# Editing an antibody Fv against a bacterial ArsR-type protein

The target is a bacterial HTH arsR-type domain-containing protein.

Target sequence: MATNAKYWTALGDPTRRTIFELLVDRPSSVSGLANVLPVTRPAVSQHLKVLKDAGLVADTRSGKERIYRIDPDGLAAFRAEIDQFWVKTLAAYTQIVEQPTEDET

Starting Fv, numbered sequentially along each chain: VH: EVQLLESGGGLVQPGGSLRLTCATSGFTFSSSSMSWVRQAPGKGLEWVSSYDSYFGRNYYADSVKGRFTISRDNSKSTLSLHMNSLRAEDSALYFCAKSGGSPPLEQSFESWGQGTLVTVSS VL: DIQMTQSPSTLSASVGDRVTITCRASQSSPFSLAWYQQKPGKAPKLLIYTIDRLQSGVPSRFSGSGSGTEFTLTISSLQPDDFATYYCQHFYKMKITFGQGTKVEIK

Co-folded model of the target and the binder:
């Protein structure tokens, strides 16, 4: 089956990965993220749109602000894509080490 | 085990230059954010300069901008601080520090060396 | 430009006391408040990062809290090893600022 490349593309940009990792720590607004990054608020909003379109983050309105957070369903789907990737590499790894290893690496 | 060892401190006259070096081991140097933090005798901590590995940029405190240059040698796993136009207020114990491996830990200094003393005096 | 005001400057306490140190920043940042412990002649040691996350290997009697511009380090039951100077640290727009320090002394 063809893999859905949207997760890999969404996390290919270093700034976007940083934003994602900050949201793993806690939910935040655009302003909160921009205050700790060397990018403008519009740039942060564009990165969040890409992450949201990929299903990795979601937002809710809280007063005047939108609060972004990790989307649990998107994260689970992304993990499933990573697991498919590792299935192909696990056989090669076990041949190299000559002993089976846990496949949950 | 992460290890950071500063060297190159000493006595220098005002207007002089000095190069500090931080030898590192126990982590992947080329992908780590690193900083210099100083402490004048009997005083608090003051951030001096950082290399941010995530964005590949150098940052400087306003008090040292234009006079100090942070640099790295990945082949030797060393961080350096080249200090020019030294002033009396630059006298301090200079620490090398390693940030955490990923945000948000990259904004905090999780490992520190023991420091090297710089004295700027006539 | 971030200004960090740390209080008190000096605090006298006994073993077993609950100790609270406050840090106030001139700018709000939700991710970027850290706390350090420093003993004389030693390098600082990270205790708390991102306001309330305990660094690995740090005793659970240390905790951080706060939001907006006001933040607190708490030691729930002071131990002999905890007599030291404590610094808060703020990260904002790629710049780093430390508070002036709080010395915790034995009463």
């Amino acid at each position: 089956m063809a893999t859905n490349a949207k997760y890999w593309t969404a996390l290919g940009d270093p700034t976007r990965r940083t934003i994602f990792e900050l949201l793993v720590d806690r939910p935040s607004s655009v302003s909160g993220l921009a205050n700790v990054l060397p990018v403008t608020r519009p740039a942060v909003s564009q990165h969040l749109k890409v992450l949201k379109d990929a299903g990795l983050v979601a937002d809710t309105r809280s007063g005047k602000e939108r609060i972004y957070r990790i989307d649990p369903d998107g994260l689970a789907a992304f993990r499933a894509e990573i697991d498919q990737f590792w299935v192909k590499t696990l056989a090669a790894y076990t041949q190299i080490v000559e002993q089976p290893t846990e496949d949950e690496t | 085990e992460v290890q950071l060892l500063e060297s190159g401190g000493g006595l220098v006259q005002p207007g002089g230059s000095l190069r500090l070096t931080c030898a590192t081991s126990g982590f992947t140097f080329s992908s780590s954010s690193m900083s210099w933090v100083r402490q004048a005798p009997g005083k608090g901590l003051e951030w001096v300069s950082s290399y941010d590995s995530y964005f590949g940029r150098n940052y400087y405190a306003d008090s040292v901008k234009g006079r100090f240059t942070i640099s790295r040698d990945n082949s030797k796993s060393t961080l350096s601080l080249h200090m020019n136009s030294l002033r009396a207020e630059d006298s301090a114990l200079y620490f090398c520090a390693k940030s955490g491996g990923s945000p948000p830990l990259e904004q905090s200094f999780e490992s520190w060396g023991q420091g090297t003393l710089v004295t700027v005096s006539s | 430009d971030i200004q960090m005001t740390q209080s008190p400057s000096t605090l006298s306490a006994s073993v077993g006391d609950r100790v609270t140190i406050t840090c106030r920043a001139s700018q709000s940042s939700p991710f970027s408040l850290a706390w350090y412990q420093q003993k004389p002649g030693k390098a600082p040691k990270l205790l708390i990062y991102t306001i309330d996350r305990l660094q690995s290997g740090v005793p659970s009697r240390f905790s951080g809290s706060g939001s907006g511009t006001e933040f607190t380090l708490t030691i729930s039951s002071l131990q002999p090893d905890d007599f030291a100077t404590y610094y808060c640290q703020h990260f904002y727009k790629m710049k780093i600022t430390f508070g002036q320090g709080t010395k915790v002394e034995i009463k």

All structures and binding changes here are computed, and none is confirmed by measurement.

## The light-chain loops and CDR-H2

The first candidate has isoleucine in place of heavy Ser102, tryptophan in place of light Pro30 and tyrosine in place of light Arg53. Its predicted interaction loses much of its strength, so the starting Fv remains the working design. Light Arg53 normally forms a salt bridge and a hydrogen bond with target Asp25, and tyrosine lacks its charge. That may matter, as may the added bulk near target Gly32 and Glu21, but no reliable structure emerges to settle it.

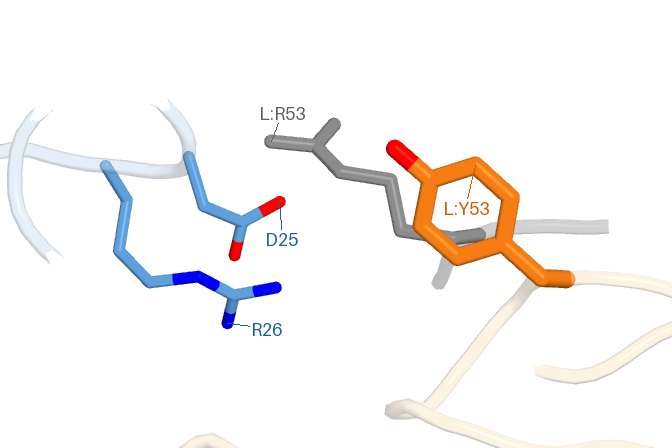
Tyrosine in place of light Arg53 near target Asp25 and Arg26, with the old side chain gray, the new one orange and target residues blue. The close-ups each come from a single predicted structure, whose polar contacts are dashed; the discussion ignores those that don't recur across predictions.

With methionine in place of heavy Tyr54, the computed verdict is an equivalent binder, and the edit is left out. Either side chain rests against target Thr18, suggesting that this contact needs no ring. Neighboring heavy Phe55 loses its own Thr18 contact.

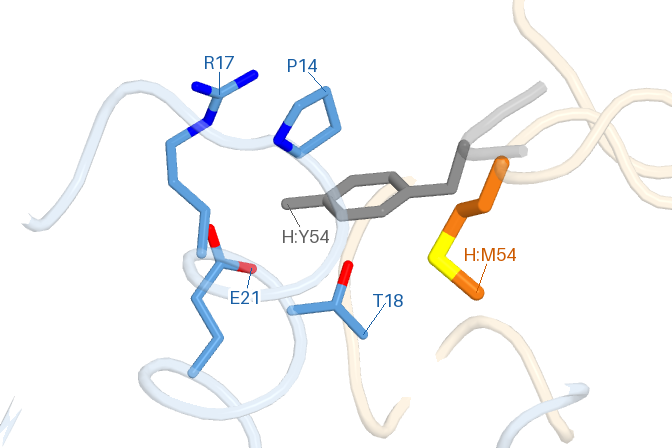
Methionine in place of heavy Tyr54, with target Pro14, Arg17, Thr18 and Glu21.

Arginine in place of heavy Phe55 probably enhances recognition, per the model, and joins the working design. The ring lay against target Thr15, Thr18, Leu37 and Pro38, whereas arginine hydrogen-bonds to the backbone of target Val36. Other contacts rearrange too: heavy Tyr54 trades target Thr18 for Pro38, and heavy Pro104 gains target Val36 and Leu37. The benefit may therefore extend beyond the new bond.

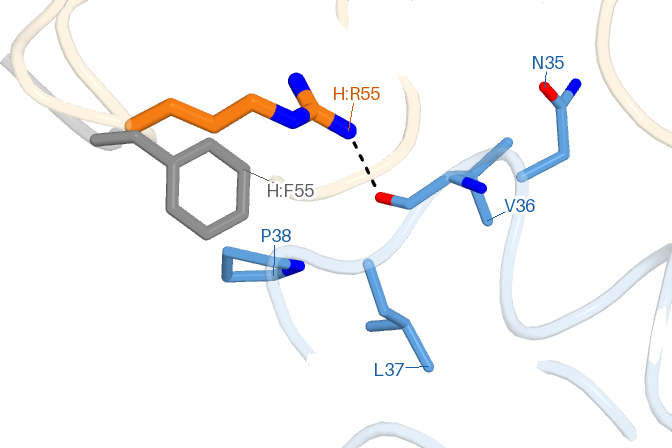
Arginine in place of heavy Phe55, superimposed near target Asn35, Val36, Leu37 and Pro38.

Next come valine in place of light Ile51, tyrosine in place of light Asp52 and glutamine in place of light Lys93. What they produce is far weaker predicted binding, and they are dropped. No dependable pose results, but a plausible cause is losing the salt bridge from light Asp52 to target Arg26. Light Ile51 only grazed that arginine, and light Lys93 bonded to target Asn35 through backbone atoms that glutamine shares.

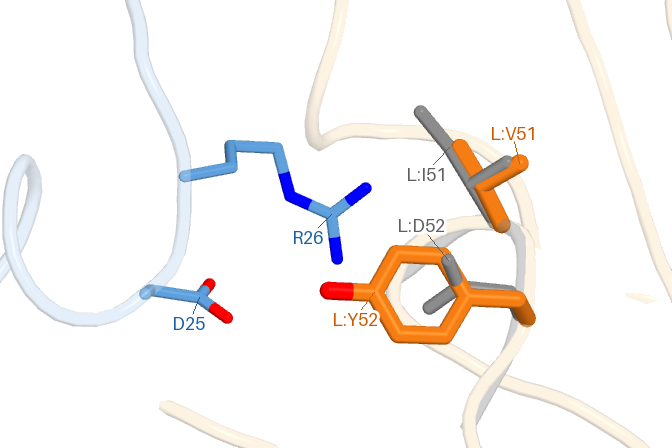
Tyrosine in place of light Asp52 and valine in place of light Ile51, superimposed near target Asp25 and Arg26.

Arginine in place of heavy Tyr54, tryptophan in place of heavy Tyr59 and threonine in place of light Ile51 together strengthen modelled binding, and all are kept. The larger ring at heavy 59 reaches target Pro38, where tyrosine had no lasting contact, and aromatic faces generally suit proline. Heavy 54 leaves Pro38 and skims target Thr18, while light 51 stays marginal. The pose also shifts, bringing heavy Pro103 onto target Thr18, Glu21 and Leu22 and breaking the hydrogen bond from heavy Arg55. No single edit can take the credit.

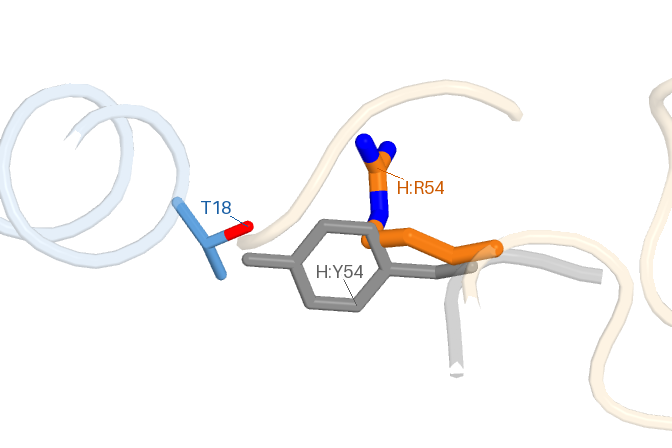
Arginine in place of heavy Tyr54, superimposed near target Thr18.

Should the binder carry asparagine in place of light Ser28, its affinity is expected to hold steady, so serine stays. Both residues hydrogen-bond to target Asn35 through their own backbone, which probably makes the side chain unimportant.

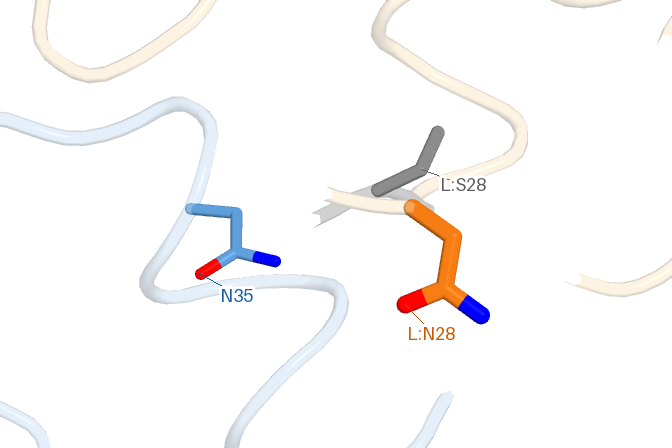
Asparagine in place of light Ser28, beside target Asn35.

## The heavy loops around target Thr18 and Pro38

This candidate has tryptophan in place of heavy Arg55, valine in place of light Thr50 and leucine in place of light Phe91. Its predicted interaction gains strength, and it becomes the working design. Tryptophan covers target Thr18, Leu37 and Pro38, and heavy Arg54 gains a hydrogen bond to Thr18. Light Val50 keeps the backbone bond to target Arg26 but exchanges threonine's additional hydrogen bond for packing. Light Leu91 meets target Val36, as phenylalanine did. Better burial of nonpolar surface is a reasonable inference for the set.

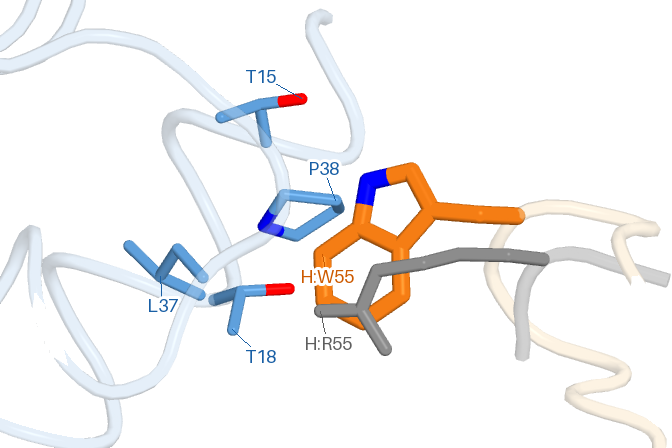
Tryptophan in place of heavy Arg55, with target Thr15, Thr18, Leu37 and Pro38.

For glutamine in place of heavy Gly101, the modelled verdict is an equivalent binder, and glycine remains. Neither residue engages the target steadily from this CDR-H3 position. Heavy Pro104 picks up target Leu22 without evident benefit.

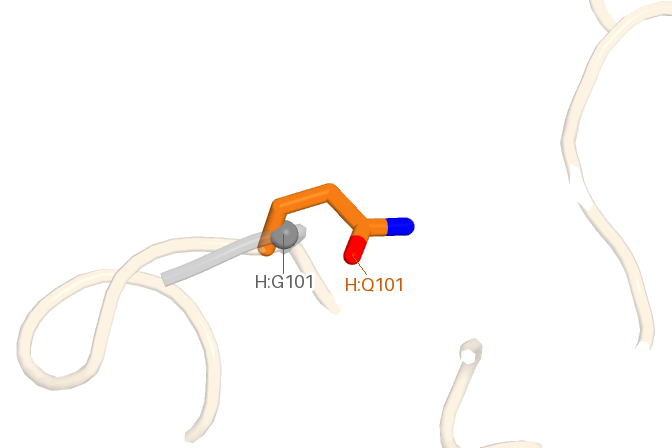
Glutamine in place of heavy Gly101, with no target residue near enough to draw.

Phenylalanine in place of heavy Trp55, glutamine in place of heavy Arg57 and asparagine in place of light Ser28 probably leave recognition intact, per the model. None is adopted. The smaller ring keeps target Leu37 and Pro38 and trades Thr18 for Thr15, while heavy 57 remains peripheral. Heavy Arg54 loses its hydrogen bond, perhaps offset by one from the light Asn28 backbone to target Asn35.

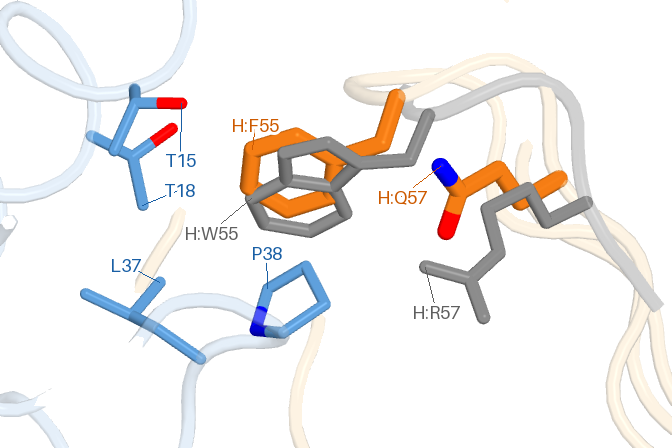
Phenylalanine in place of heavy Trp55 and glutamine in place of heavy Arg57, with target Thr15, Thr18, Leu37 and Pro38.

What methionine in place of heavy Trp55 produces is far weaker computed binding, so tryptophan stays. Its ring spanned target Thr18, Leu37 and Pro38, whereas the methionine variant cannot be placed reliably. Hydrophobicity alone seems insufficient. Phenylalanine, arginine and tryptophan all offer a flat group that methionine lacks, which may be the distinction, although their surrounding residues differ.

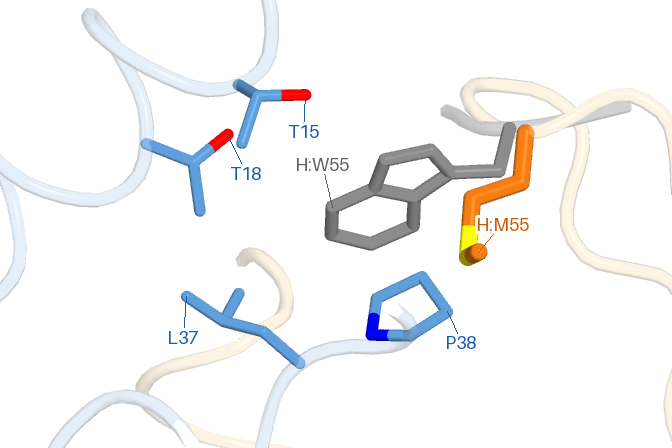
Methionine in place of heavy Trp55, superimposed near target Thr15, Thr18, Leu37 and Pro38.

Phenylalanine in place of heavy Trp55, tyrosine in place of heavy Trp59 and asparagine in place of light Ser28 leave predicted binding as is, and the working design stands. Phenylalanine covers tryptophan's patch plus target Thr15. That may compensate for heavy Tyr59 only brushing target Pro38 and heavy Arg54 losing its hydrogen bond. Light 28 hardly reaches target Asn35 either way.

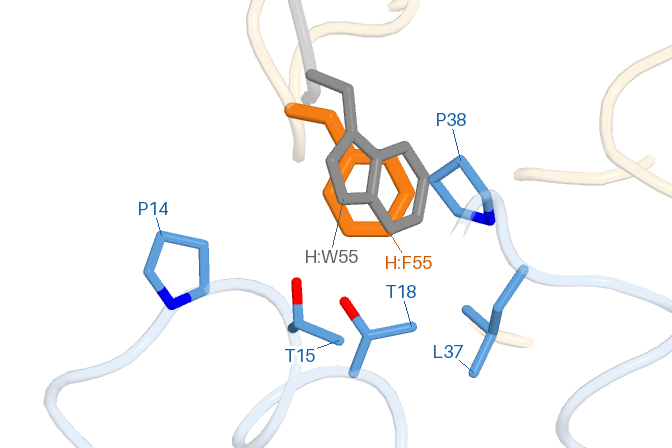
Phenylalanine in place of heavy Trp55, with target Pro14, Thr15, Thr18, Leu37 and Pro38.

## CDR-H3 and the neighboring light loops

Should the binder carry alanine in place of heavy Ser102, phenylalanine in place of light Tyr92 and arginine in place of light Lys93, its affinity is predicted to fall, so these are discarded. The contacts explain little: both light positions keep their hold on target Asn35, and heavy 102 loses only a glancing contact with target Glu21.

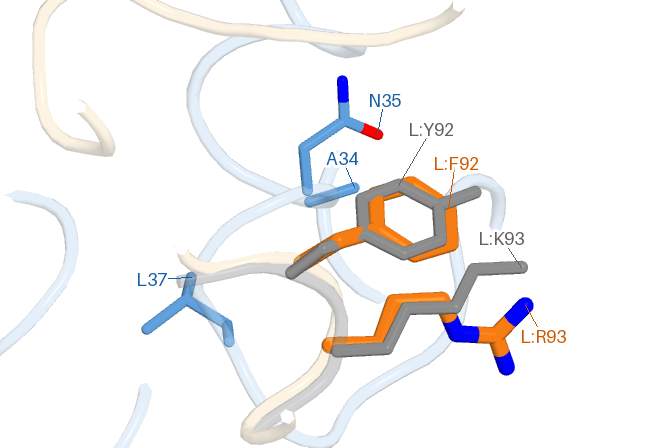
Arginine in place of light Lys93 and phenylalanine in place of light Tyr92, with target Ala34, Asn35 and Leu37.

With arginine in place of heavy Pro103, the modelled interaction keeps its strength, and the edit is not carried forward. Proline sits against target Glu21 and Leu22, while arginine finds no stable partner, even with that glutamate nearby. The proline's packing appears dispensable.

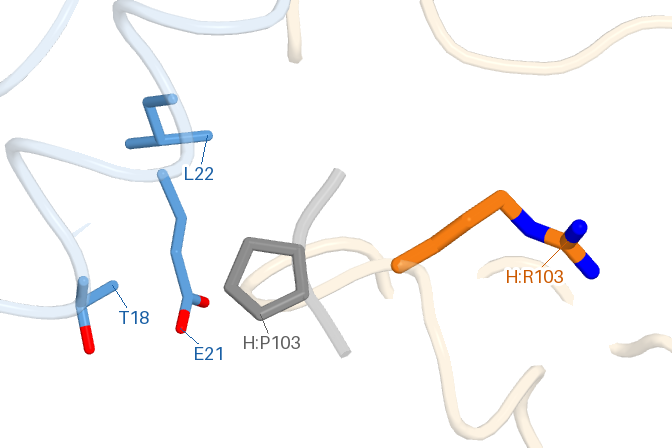
Arginine in place of heavy Pro103, with target Thr18, Glu21 and Leu22.

Another candidate has serine in place of heavy Pro104, leucine in place of light Ser32 and phenylalanine in place of light Tyr92. The predicted verdict is a greatly impaired binder, and it is set aside. Locally, serine adds a hydrogen bond to target Asp25, leucine meets target Val36 more fully, and phenylalanine retains target Asn35. However, light Ser29 loses its hydrogen bond and packing with target Gly32, and light Pro30 leaves target Arg26. Disturbing CDR-L1, or losing proline's rigidity in CDR-H3, may outweigh the gains.

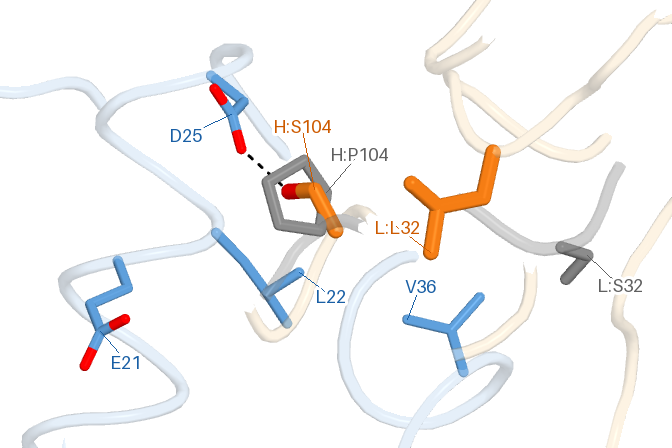
Serine in place of heavy Pro104 and leucine in place of light Ser32, with target Glu21, Leu22, Asp25 and Val36.

Leucine in place of light Phe31, glutamate in place of light Ser32 and lysine in place of light Arg53 probably impair recognition severely, per the model, and are rejected. Without a trustworthy pose, only the old contacts offer clues. Leucine may underfill the ring's site among target Leu22, Arg26, Ser28, Leu33 and Val36. Glutamate would bring charge beside that nonpolar valine, and lysine may not reproduce arginine's bonds to target Asp25.

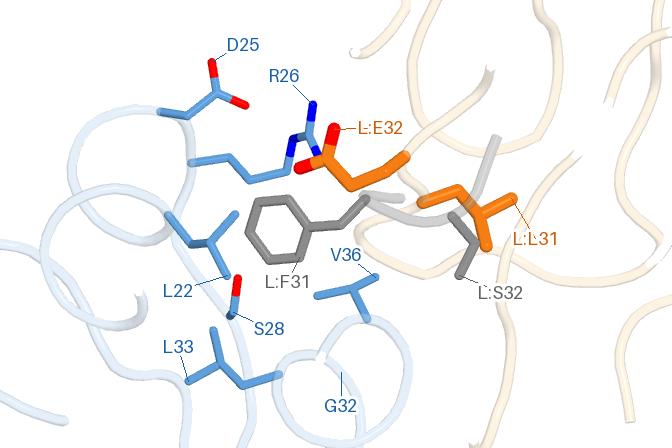
Leucine in place of light Phe31 and glutamate in place of light Ser32, superimposed near target Leu22, Arg26, Ser28, Leu33 and Val36.

## The whole interface

The best design carries heavy Arg54, Trp55 and Trp59 with light Val50, Thr51 and Leu91. It is predicted to bind far better than the start, with moderate confidence in its interface.

Final sequence: VH: EVQLLESGGGLVQPGGSLRLTCATSGFTFSSSSMSWVRQAPGKGLEWVSSYDSRWGRNWYADSVKGRFTISRDNSKSTLSLHMNSLRAEDSALYFCAKSGGSPPLEQSFESWGQGTLVTVSS VL: DIQMTQSPSTLSASVGDRVTITCRASQSSPFSLAWYQQKPGKAPKLLIYVTDRLQSGVPSRFSGSGSGTEFTLTISSLQPDDFATYYCQHLYKMKITFGQGTKVEIK

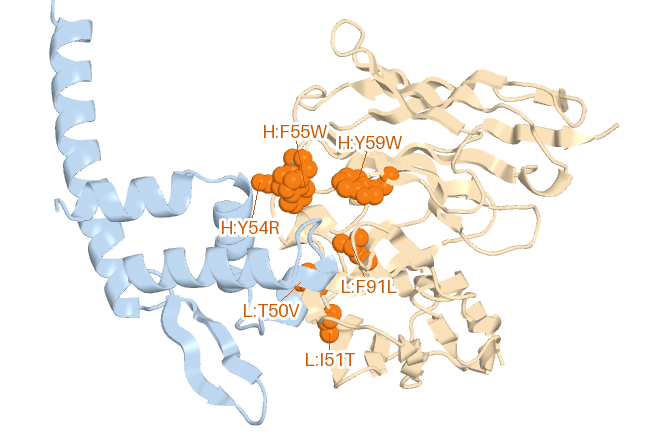
The final complex, with the target pale blue, the binder pale orange and side chains that differ from the start as orange spheres.

The predictions favor a flat side chain at heavy 55 over target Thr18, Leu37 and Pro38. In the final setting, tryptophan or phenylalanine serves, and methionine should be avoided. Arginine at heavy 54 and a ring at heavy 59 flank this patch, though their exact contacts seem negotiable, as do the side chains at heavy 101, heavy 103 and light 28.

On the light chain, the predictions favor keeping aromatic Phe31 in its largely nonpolar site, a small residue at 32, acidic Asp52 opposite target Arg26, and Arg53 opposite target Asp25. They also favor leaving heavy Pro104, light Tyr92 and the light-chain contacts with target Gly32 and Asn35 alone. These preferences come from combined edits, so each is tentative. Avoid adding local contacts at the expense of those the neighboring loops already make.